The surface that the binder covered was one face of a helix near the start of the target chain, together with the loops beside it and part of a helix near the chain's end. One end of this patch was polar and rich in positive charge; the other was greasy, lined with small and hydrophobic side chains. The target is a response regulatory domain-containing protein from a marine sediment metagenome, and the binder is a nanobody, a single antibody domain that reaches its target mainly through three loops, CDR1 to CDR3. The structures were computed, as was every verdict on whether an edit strengthened, weakened or preserved binding; nothing was measured.

Target sequence: MKILLAEKRKNHISAVKLALTQIKDCECKKISSIIIADDIKKLDKKLKKEKPDILILDGDFISYQTKENISPLKALYPEMSILILTTSFKQEKKFTKVGIEDFISKDSAEKFYNEMVIFLNKESNKKRNR

Starting binder sequence: QVQLQESGGGLVQAGGSLRLSCKASGIIFSRNFFTWYRQAPGKERELVALIMPGGIAFTVDSVKGRFTISRDNVQNTVYLEMNNLKPEDTAVYYCNAEPSSDPVQYWGQGTQVTVSS

Backbone model:
């Protein structure tokens, strides 16, 4: 699985990368690369170039106009799964309105690791069944 | 004004232990990601350990099992417990803070750790 992480904050990038590389209880050992986009122009270029299986998107990466910015991604990349990482429980509503169903809170220390494992196992199974 | 002050560095024999402290002021401590970086002479600064606001901690493979990062939200202090120190751990260690909401990083002045054989 090729993962694109869209995040502006360097310590948040490091935390997610470390979590992804240190997950031991996951059958998702097929993470082949983790690509970083720290701004919207890099995100667009890297989506086109790399065509990742998973976009992990920080909830604050696109600060407004969520429908106009997120809905085209689902149409342009229908095979790509989108996971939202949130720092606030309030962020989920704006993304569910545009059909995003996968969320993990960065503020839930106990759940962050386990929910990431569950998500990655689900995506690994989808790839096998295609 | 945000300030990060490292302390606890020094000279130690190989196999020894040190505890680094990073006292933070001017920030909402409980809402920050904290990271320890280190920089050896002539090398690039590298991440060593990170702790999230919720208390999840990570260490890089080269120090895993020897170093532990922790935070004390009452004392507004981040710690790096360093055990079984090796000469290759010799570096200036920097404390770094980044808020959950903003892509702004704050840096301490650094503290020297020297491990002799």
């Amino acid at each position: 699985m090729k993962i694109l992480l869209a995040e502006k904050r360097k310590n948040h990038i490091s935390a997610v990368k470390l979590a992804l590389t240190q997950i031991k209880d996951c059958e998702c050992k097929k993470i082949s690369s983790i690509i970083i986009a720290d701004d919207i122009k890099k995100l667009d270029k890297k989506l086109k170039k790399e065509k990742p299986d998973i976009l992990i998107l920080d909830g604050d990466f696109i600060s407004y106009q969520t429908k106009e910015n997120i809905s085209p991604l689902k149409a342009l990349y229908p095979e790509m799964s989108i996971l939202i990482l949130t720092t606030s429980f309030k962020q989920e509503k704006k993304f569910t309105k545009v059909g995003i169903e996968d969320f993990i809170s960065k503020d839930s220390a106990e759940k962050f690791y386990n929910e990431m494992v569950i998500f990655l196992n689900k995506e690994s199974n989808k790839k096998r069944n295609r | 004004q945000v300030q990060l002050q490292e302390s606890g560095g020094g000279l130690v024999q190989a196999g020894g232990s040190l505890r680094l402290s990073c006292k933070a002021s001017g920030i909402i401590f409980s809402r920050n990601f904290f990271t320890w970086y280190r920089q050896a002479p002539g090398k690039e600064r590298e991440l060593v350990a990170l702790i999230m606001p919720g208390g999840i901690a990570f260490t890089v493979d080269s120090v895993k099992g020897r170093f532990t990062i922790s935070r004390d939200n009452v004392q507004n202090t981040v710690y790096l417990e360093m055990n079984n120190l090796k000469p290759e751990d010799t570096a200036v260690y920097y404390c770094n803070a980044e808020p959950s909401s903003d892509p702004v990083q704050y840096w301490g002045q650094g503290t020297q750790v020297t491990v002799s054989s």

Residues are numbered sequentially along each chain, not by an antibody scheme. In the starting model, the binder's CDR1 and CDR3 met the polar end of the patch. T35, N96 and Q105 hydrogen-bonded to the target's N11, F33 lay against N11, H12 and A15, and E98 reached the target's R9, K10 and N11. CDR2 covered the greasier end: L50 sat on N11, S14 and A15, M52 on A15 and K106, I56 on A109 and F112, and F58 on L18 and A19. This design was the first baseline, and each step below edited the best design so far.

Step 1 combined T35I in CDR1 with N96W in CDR3. The pair was predicted to be harmful, and the baseline stayed. Both original residues had hydrogen-bonded to the target's N11. Isoleucine's side chain cannot form such a bond, and tryptophan is far bulkier than asparagine, so a polar partner was probably lost or displaced. The model of the variant was too uncertain to show its new contacts, and the two edits cannot be separated.

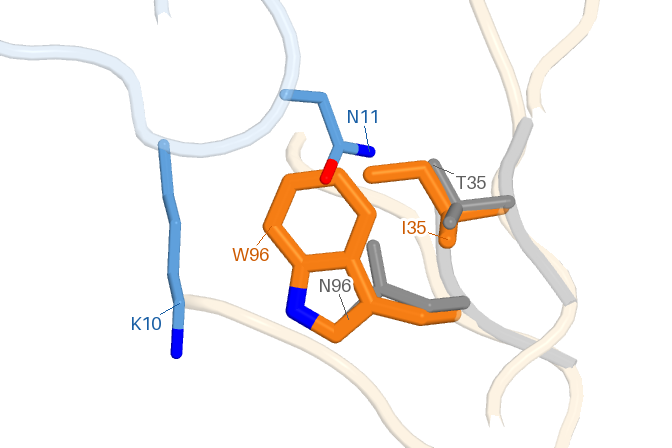
Close-up of T35I and N96W laid onto the earlier design's pose, with the old side chains in gray, the new ones in orange and the target's K10 and N11 in blue. Dashes in these pictures mark polar contacts in a single prediction; the discussion ignores those that don't recur across predictions.

Step 2 joined F33M in CDR1 to L50R in CDR2. The result was a poorer predicted binder, so it was not carried forward. F33 had covered the target's N11, H12 and A15, and L50 had rested on N11, S14 and A15. Arginine would bring a long, charged chain to a spot that leucine had filled with a compact, greasy one, a likely source of trouble near A15. Without a reliable pose, the share owed to F33M stayed unknown.

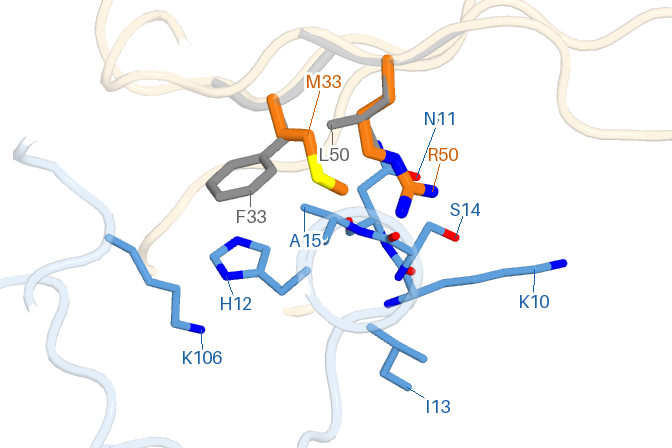
Close-up of F33M and L50R laid onto the earlier design's pose, with the target's K10, N11, H12, I13, S14, A15 and K106.

In step 3, L50V was paired with Q105N in CDR3. Predicted affinity was lower, and the baseline was kept. Valine is hydrophobic like leucine but shorter, and asparagine is likewise a shortened glutamine. Q105 had touched the target's K10 and hydrogen-bonded to N11. Lost reach at one or both positions may therefore explain the decline, though the variant's contacts could not be read with confidence.

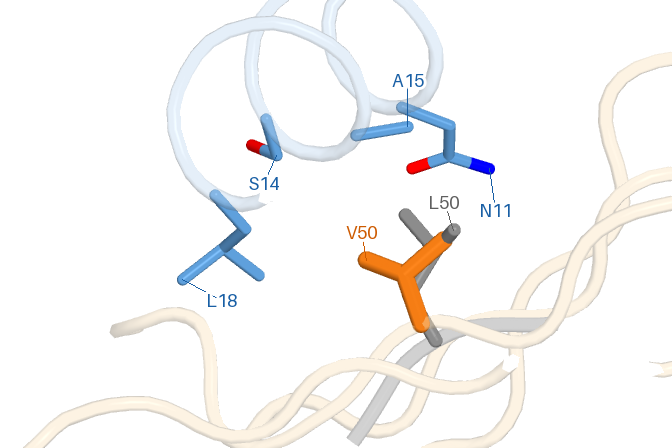
Close-up of L50V beside the target's N11, S14, A15 and L18.

Step 4 tested L50M alone. Even this conservative edit was predicted to be harmful, and L50 remained in the baseline. Methionine is hydrophobic and close to leucine in size, so neither polarity nor bulk readily accounts for the loss. The shape of the side chain against the target's N11, S14 and A15 may matter, but the model gave no dependable new contacts to test that idea.

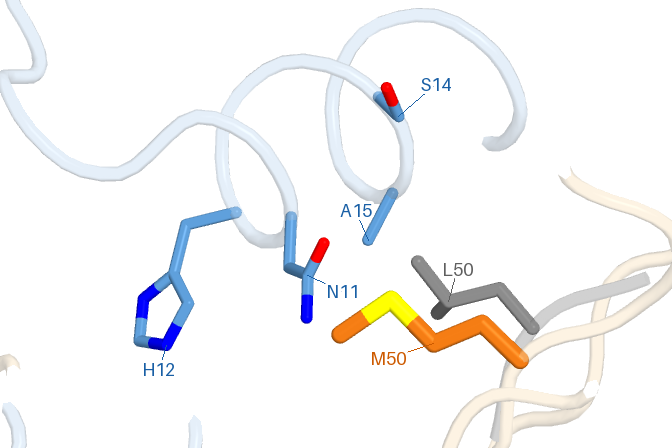
Close-up of L50M beside the target's N11, H12, S14 and A15.

Step 5 brought together G54K in CDR2 and N96L in CDR3. This, too, was a poorer predicted binder and was set aside. G54 had only grazed the target's D107 and A109, whereas N96 had hydrogen-bonded to N11. Leucine's side chain cannot replace that bond, which probably contributed to the loss. Lysine might have been expected to suit the acidic D107, but the pose was too doubtful to show whether they met.

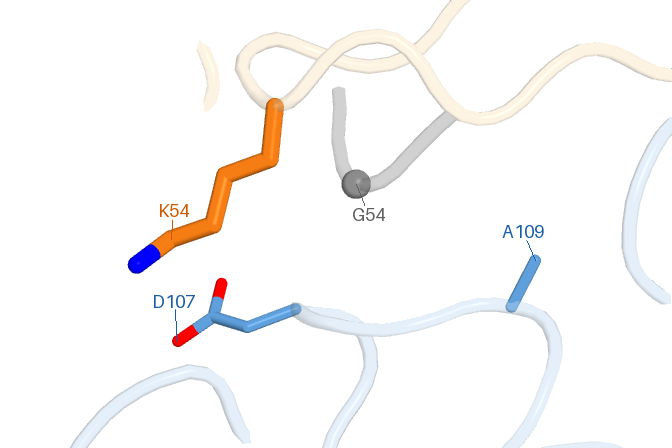
Close-up of G54K beside the target's D107 and A109.

Step 6 made a single edit, I56L, in CDR2. It was predicted to be helpful and became part of the baseline. I56 had lain against the target's A109 and F112; in the new model, L56 kept A109 but no longer showed a steady contact with F112. The two side chains have the same atoms in a different branching pattern, so a better fit is possible, but the contacts alone do not explain the gain.

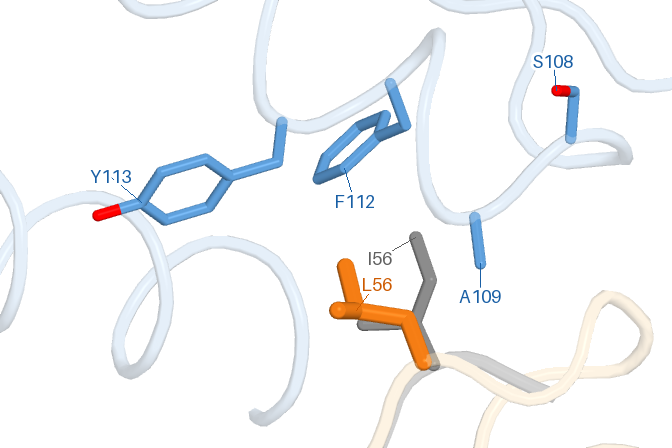
Close-up of I56L beside the target's S108, A109, F112 and Y113.

Step 7 returned to G54K, now by itself. Predicted affinity was lower, and glycine stayed. The lysine did settle against the target's D107, a sensible match of opposite charges, and the binder's P103 gained contact with R9. Elsewhere in CDR3, however, P99 lost a backbone hydrogen bond to H12 and S100 lost its contact with T87. Those losses may have outweighed the new charge pairing.

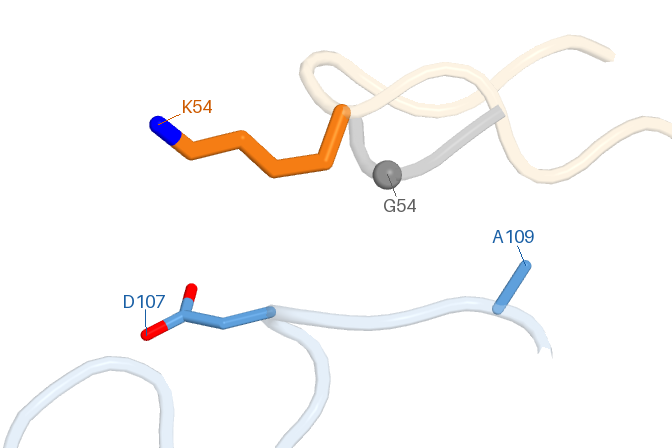
Close-up of G54K beside the target's D107 and A109.

Step 8 changed three residues at once: F33M and F34M in CDR1, and S100Y in CDR3. The combination was a far better predicted binder and became the baseline. M33 kept the target's N11 and H12 but gave up A15 and K106, while residue 34 made no steady target contact before or after. Y100 kept its backbone hydrogen bond to R9 and its contact with T87, and added H12. The larger, aromatic tyrosine offers more surface than serine, a plausible part of the gain. Y37 also gained a hydrogen bond to N11, M52 exchanged A15 and F112 for H12, L56 gained K106, and L50 lost S14. The edits were not isolated, so none can claim the improvement.

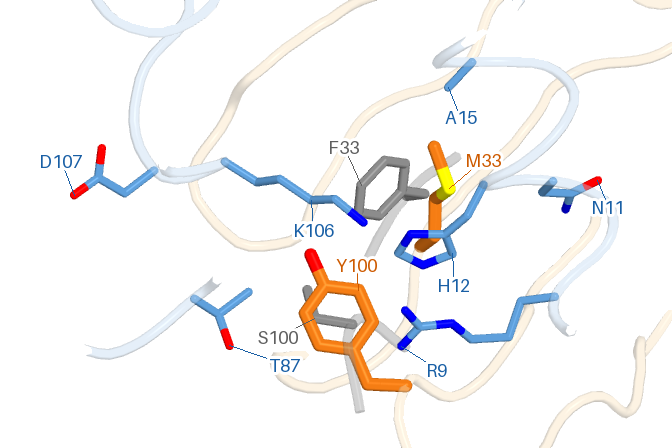
Close-up of F33M and S100Y with the target's R9, N11, H12, A15, T87, K106 and D107.

Step 9 coupled M52Y with T59H, both in CDR2. The pair was predicted to be helpful and was carried forward. M52 had touched the target's H12 and K106; Y52 held both and added A15, consistent with a broad aromatic ring covering more surface. H59 kept the hydrogen bond that the backbone at this position made to Q22, and the neighboring F58 gained L18. The contacts point more toward Y52 than H59, but do not settle how the benefit was divided.

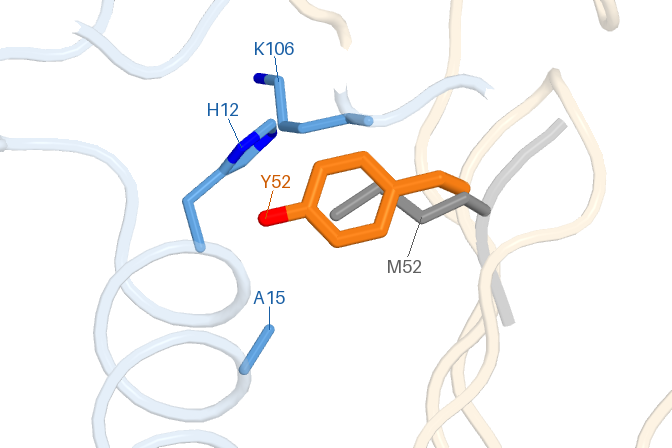
Close-up of M52Y beside the target's H12, A15 and K106.

Step 10 combined N32S in CDR1 with Y52M and G54K in CDR2. It was predicted to be harmless, neither better nor worse than the baseline, which was retained. M52 lost the target's A15 but kept H12 and K106, while K54 settled against D107. Residue 32 had no steady contact in either model. F58 exchanged L18 for Y113, and Y100 lost its backbone hydrogen bond to R9. Small gains and losses may have cancelled, but the separate effects are hidden.

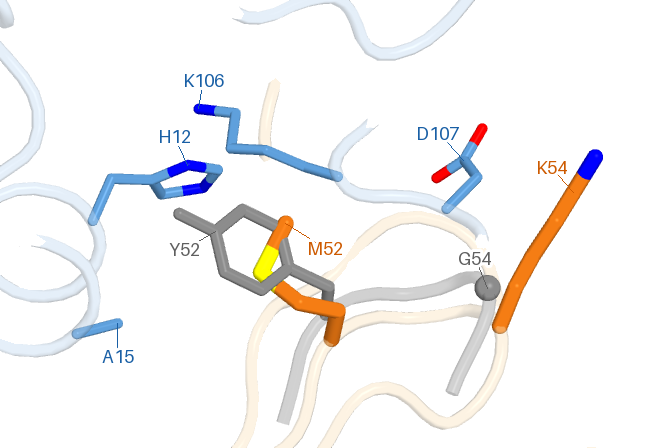
Close-up of Y52M and G54K beside the target's H12, A15, K106 and D107.

Step 11 placed G54K alongside D102R in CDR3. Predicted affinity was essentially unchanged, and the baseline stood. K54 again met the oppositely charged D107 of the target. D102 had made no steady contact, and R102 merely brushed R9, where two positive charges would offer little attraction. The extra contact at D107 brought no visible advantage.

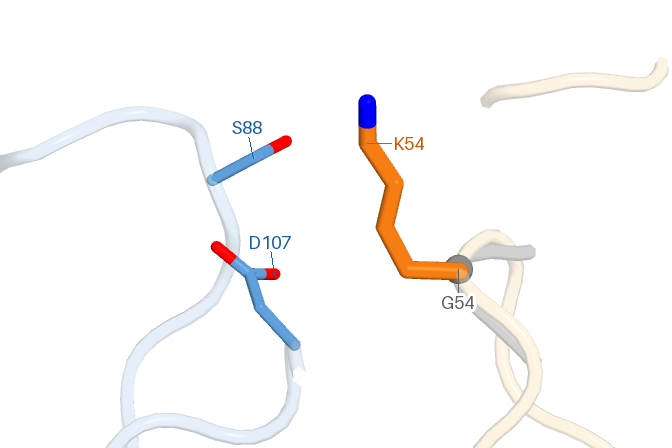
Close-up of G54K beside the target's S88 and D107.

Step 12 joined Y52I in CDR2 to E98T in CDR3. The outcome was a far poorer predicted binder, and neither edit was kept. Y52 had covered the target's H12, A15 and K106. E98 had lain against R9 and N11, with its side chain hydrogen-bonded to the backbone of K10 and N11. Threonine is shorter and carries no negative charge to complement this basic region, while isoleucine lacks tyrosine's ring. Either loss could have contributed; no trustworthy pose was available to weigh them.

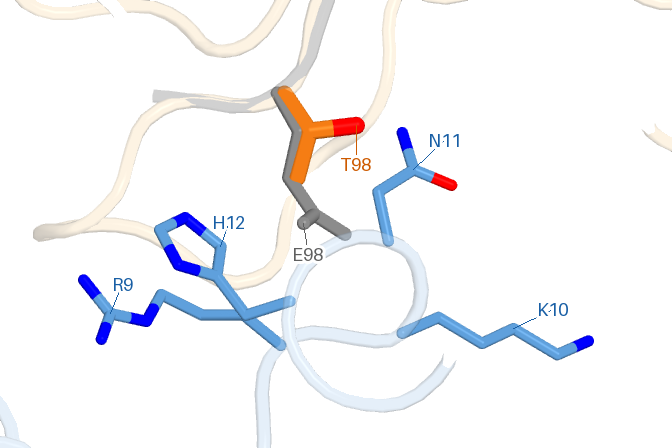
Close-up of E98T laid onto the earlier design's pose, with the target's R9, K10, N11 and H12.

Step 13 tried D102R alone. This edit was predicted to be harmless, and D102 stayed in the baseline. The original aspartate made no steady contact with the target, and the arginine only skimmed R9. Reversing the charge at a position with so little contact would be expected to matter little.

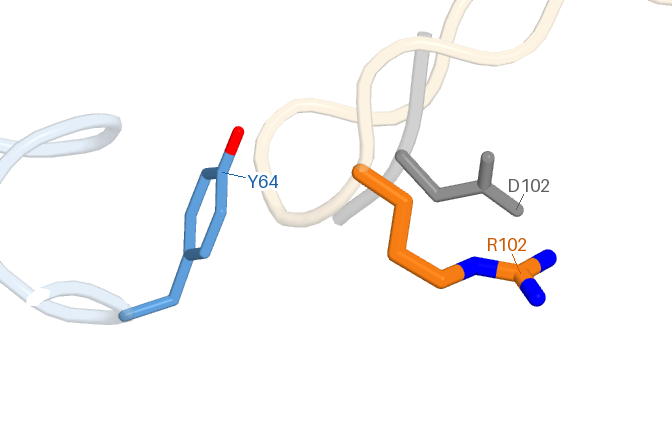
Close-up of D102R beside the target's Y64.

Step 14 paired Y52G in CDR2 with P99L in CDR3. The pair was predicted to be strongly harmful and was dropped. Glycine has no side chain to cover the target's H12, A15 and K106, and all three contacts disappeared. L99 lost even the slight touch that P99 had made with R9. F58 also lost L18, and Y100 lost H12 and T87; new contacts from M33 to A15 and E98 to K10 did not compensate. The missing ring at position 52 is a likely contributor, though P99L was present too.

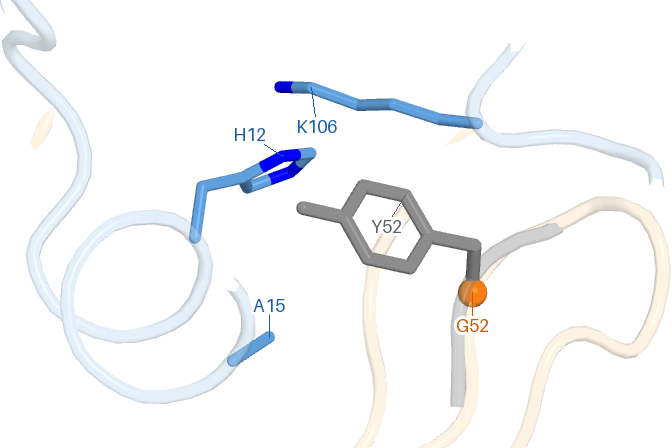
Close-up of Y52G beside the target's H12, A15 and K106.

Step 15 put Y52F together with F58P, both in CDR2. Predicted affinity was lower, and the baseline was unchanged. F52 retained all three of Y52's target contacts, H12, A15 and K106. P58 kept A15, L18 and A19 but lost F112, as might follow from replacing a large aromatic side chain with a small ring. Nearby, D61 lost its hydrogen bond to Q22, V60 lost L18, and L50 exchanged N11 for S14. L56 gained a backbone hydrogen bond with D107. These shifts make F58P the likelier culprit, without proving it.

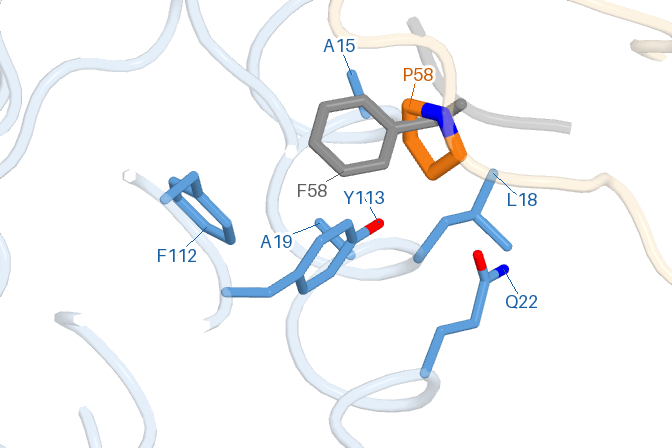
Close-up of F58P beside the target's A15, L18, A19, Q22, F112 and Y113.

Step 16 combined M33F in CDR1, L56I in CDR2 and Y100S in CDR3, restoring the starting residue at each position. It was a far poorer predicted binder, and the baseline remained. M33 had covered the target's N11 and H12, L56 had covered K106, A109 and F112, and Y100 had reached H12 and T87 while its backbone bonded to R9. Serine's small side chain probably surrendered some of that surface. The new pose was unreliable, so the damage cannot be divided among the three edits.

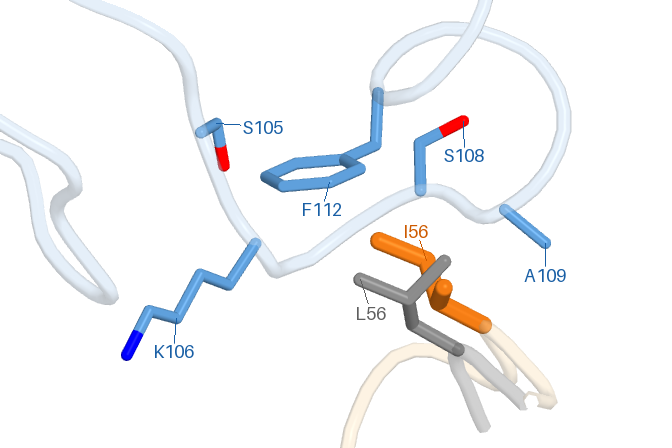
Close-up of L56I beside the target's S105, K106, S108, A109 and F112.

The best design overall was therefore the one reached in step 9, carrying F33M, F34M, M52Y, I56L, T59H and S100Y. It was a far better predicted binder than the start, with moderate confidence in its modelled interface.

Final binder sequence: QVQLQESGGGLVQAGGSLRLSCKASGIIFSRNMMTWYRQAPGKERELVALIYPGGLAFHVDSVKGRFTISRDNVQNTVYLEMNNLKPEDTAVYYCNAEPYSDPVQYWGQGTQVTVSS

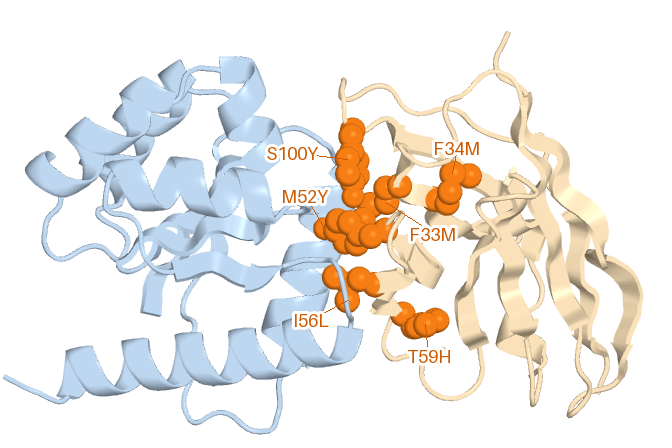
The whole final complex, with the target in pale blue, the binder in pale orange and the side chains that differ from the start as orange spheres.

Taken together, the predictions favored a binder that met the two ends of this patch with different chemistry. Around the target's N11, they favored polar side chains able to hydrogen-bond: T35, N96 and Q105 served there, and every variant that replaced one of them fared worse, though always alongside another edit. Near the target's basic R9 and K10, an acidic E98 appeared valuable, on the evidence of one paired edit.

On the greasier side, L50 was the most exacting position: arginine, valine and methionine all accompanied losses, and methionine did so alone. Leucine was favored over isoleucine at position 56, where it improved the prediction by itself. A large aromatic at position 58 suited the target's A15, L18, A19 and F112, and proline there is best avoided, although it was tested only with Y52F. Position 52 favored a broad side chain over H12, A15 and K106. Tyrosine arrived with a gain, methionine was tolerated in one combination, and glycine and isoleucine appeared in strongly harmful pairs. M33 and Y100 belonged to the most successful combination, but their separate worth is unresolved.

Charge alone was a poor guide. G54K met the target's D107 yet was harmful alone in an earlier background and gave no gain in later combinations, while D102R made little difference. The predictions therefore favor preserving the polar contacts at N11 and the close hydrophobic cover before adding charge at the rim.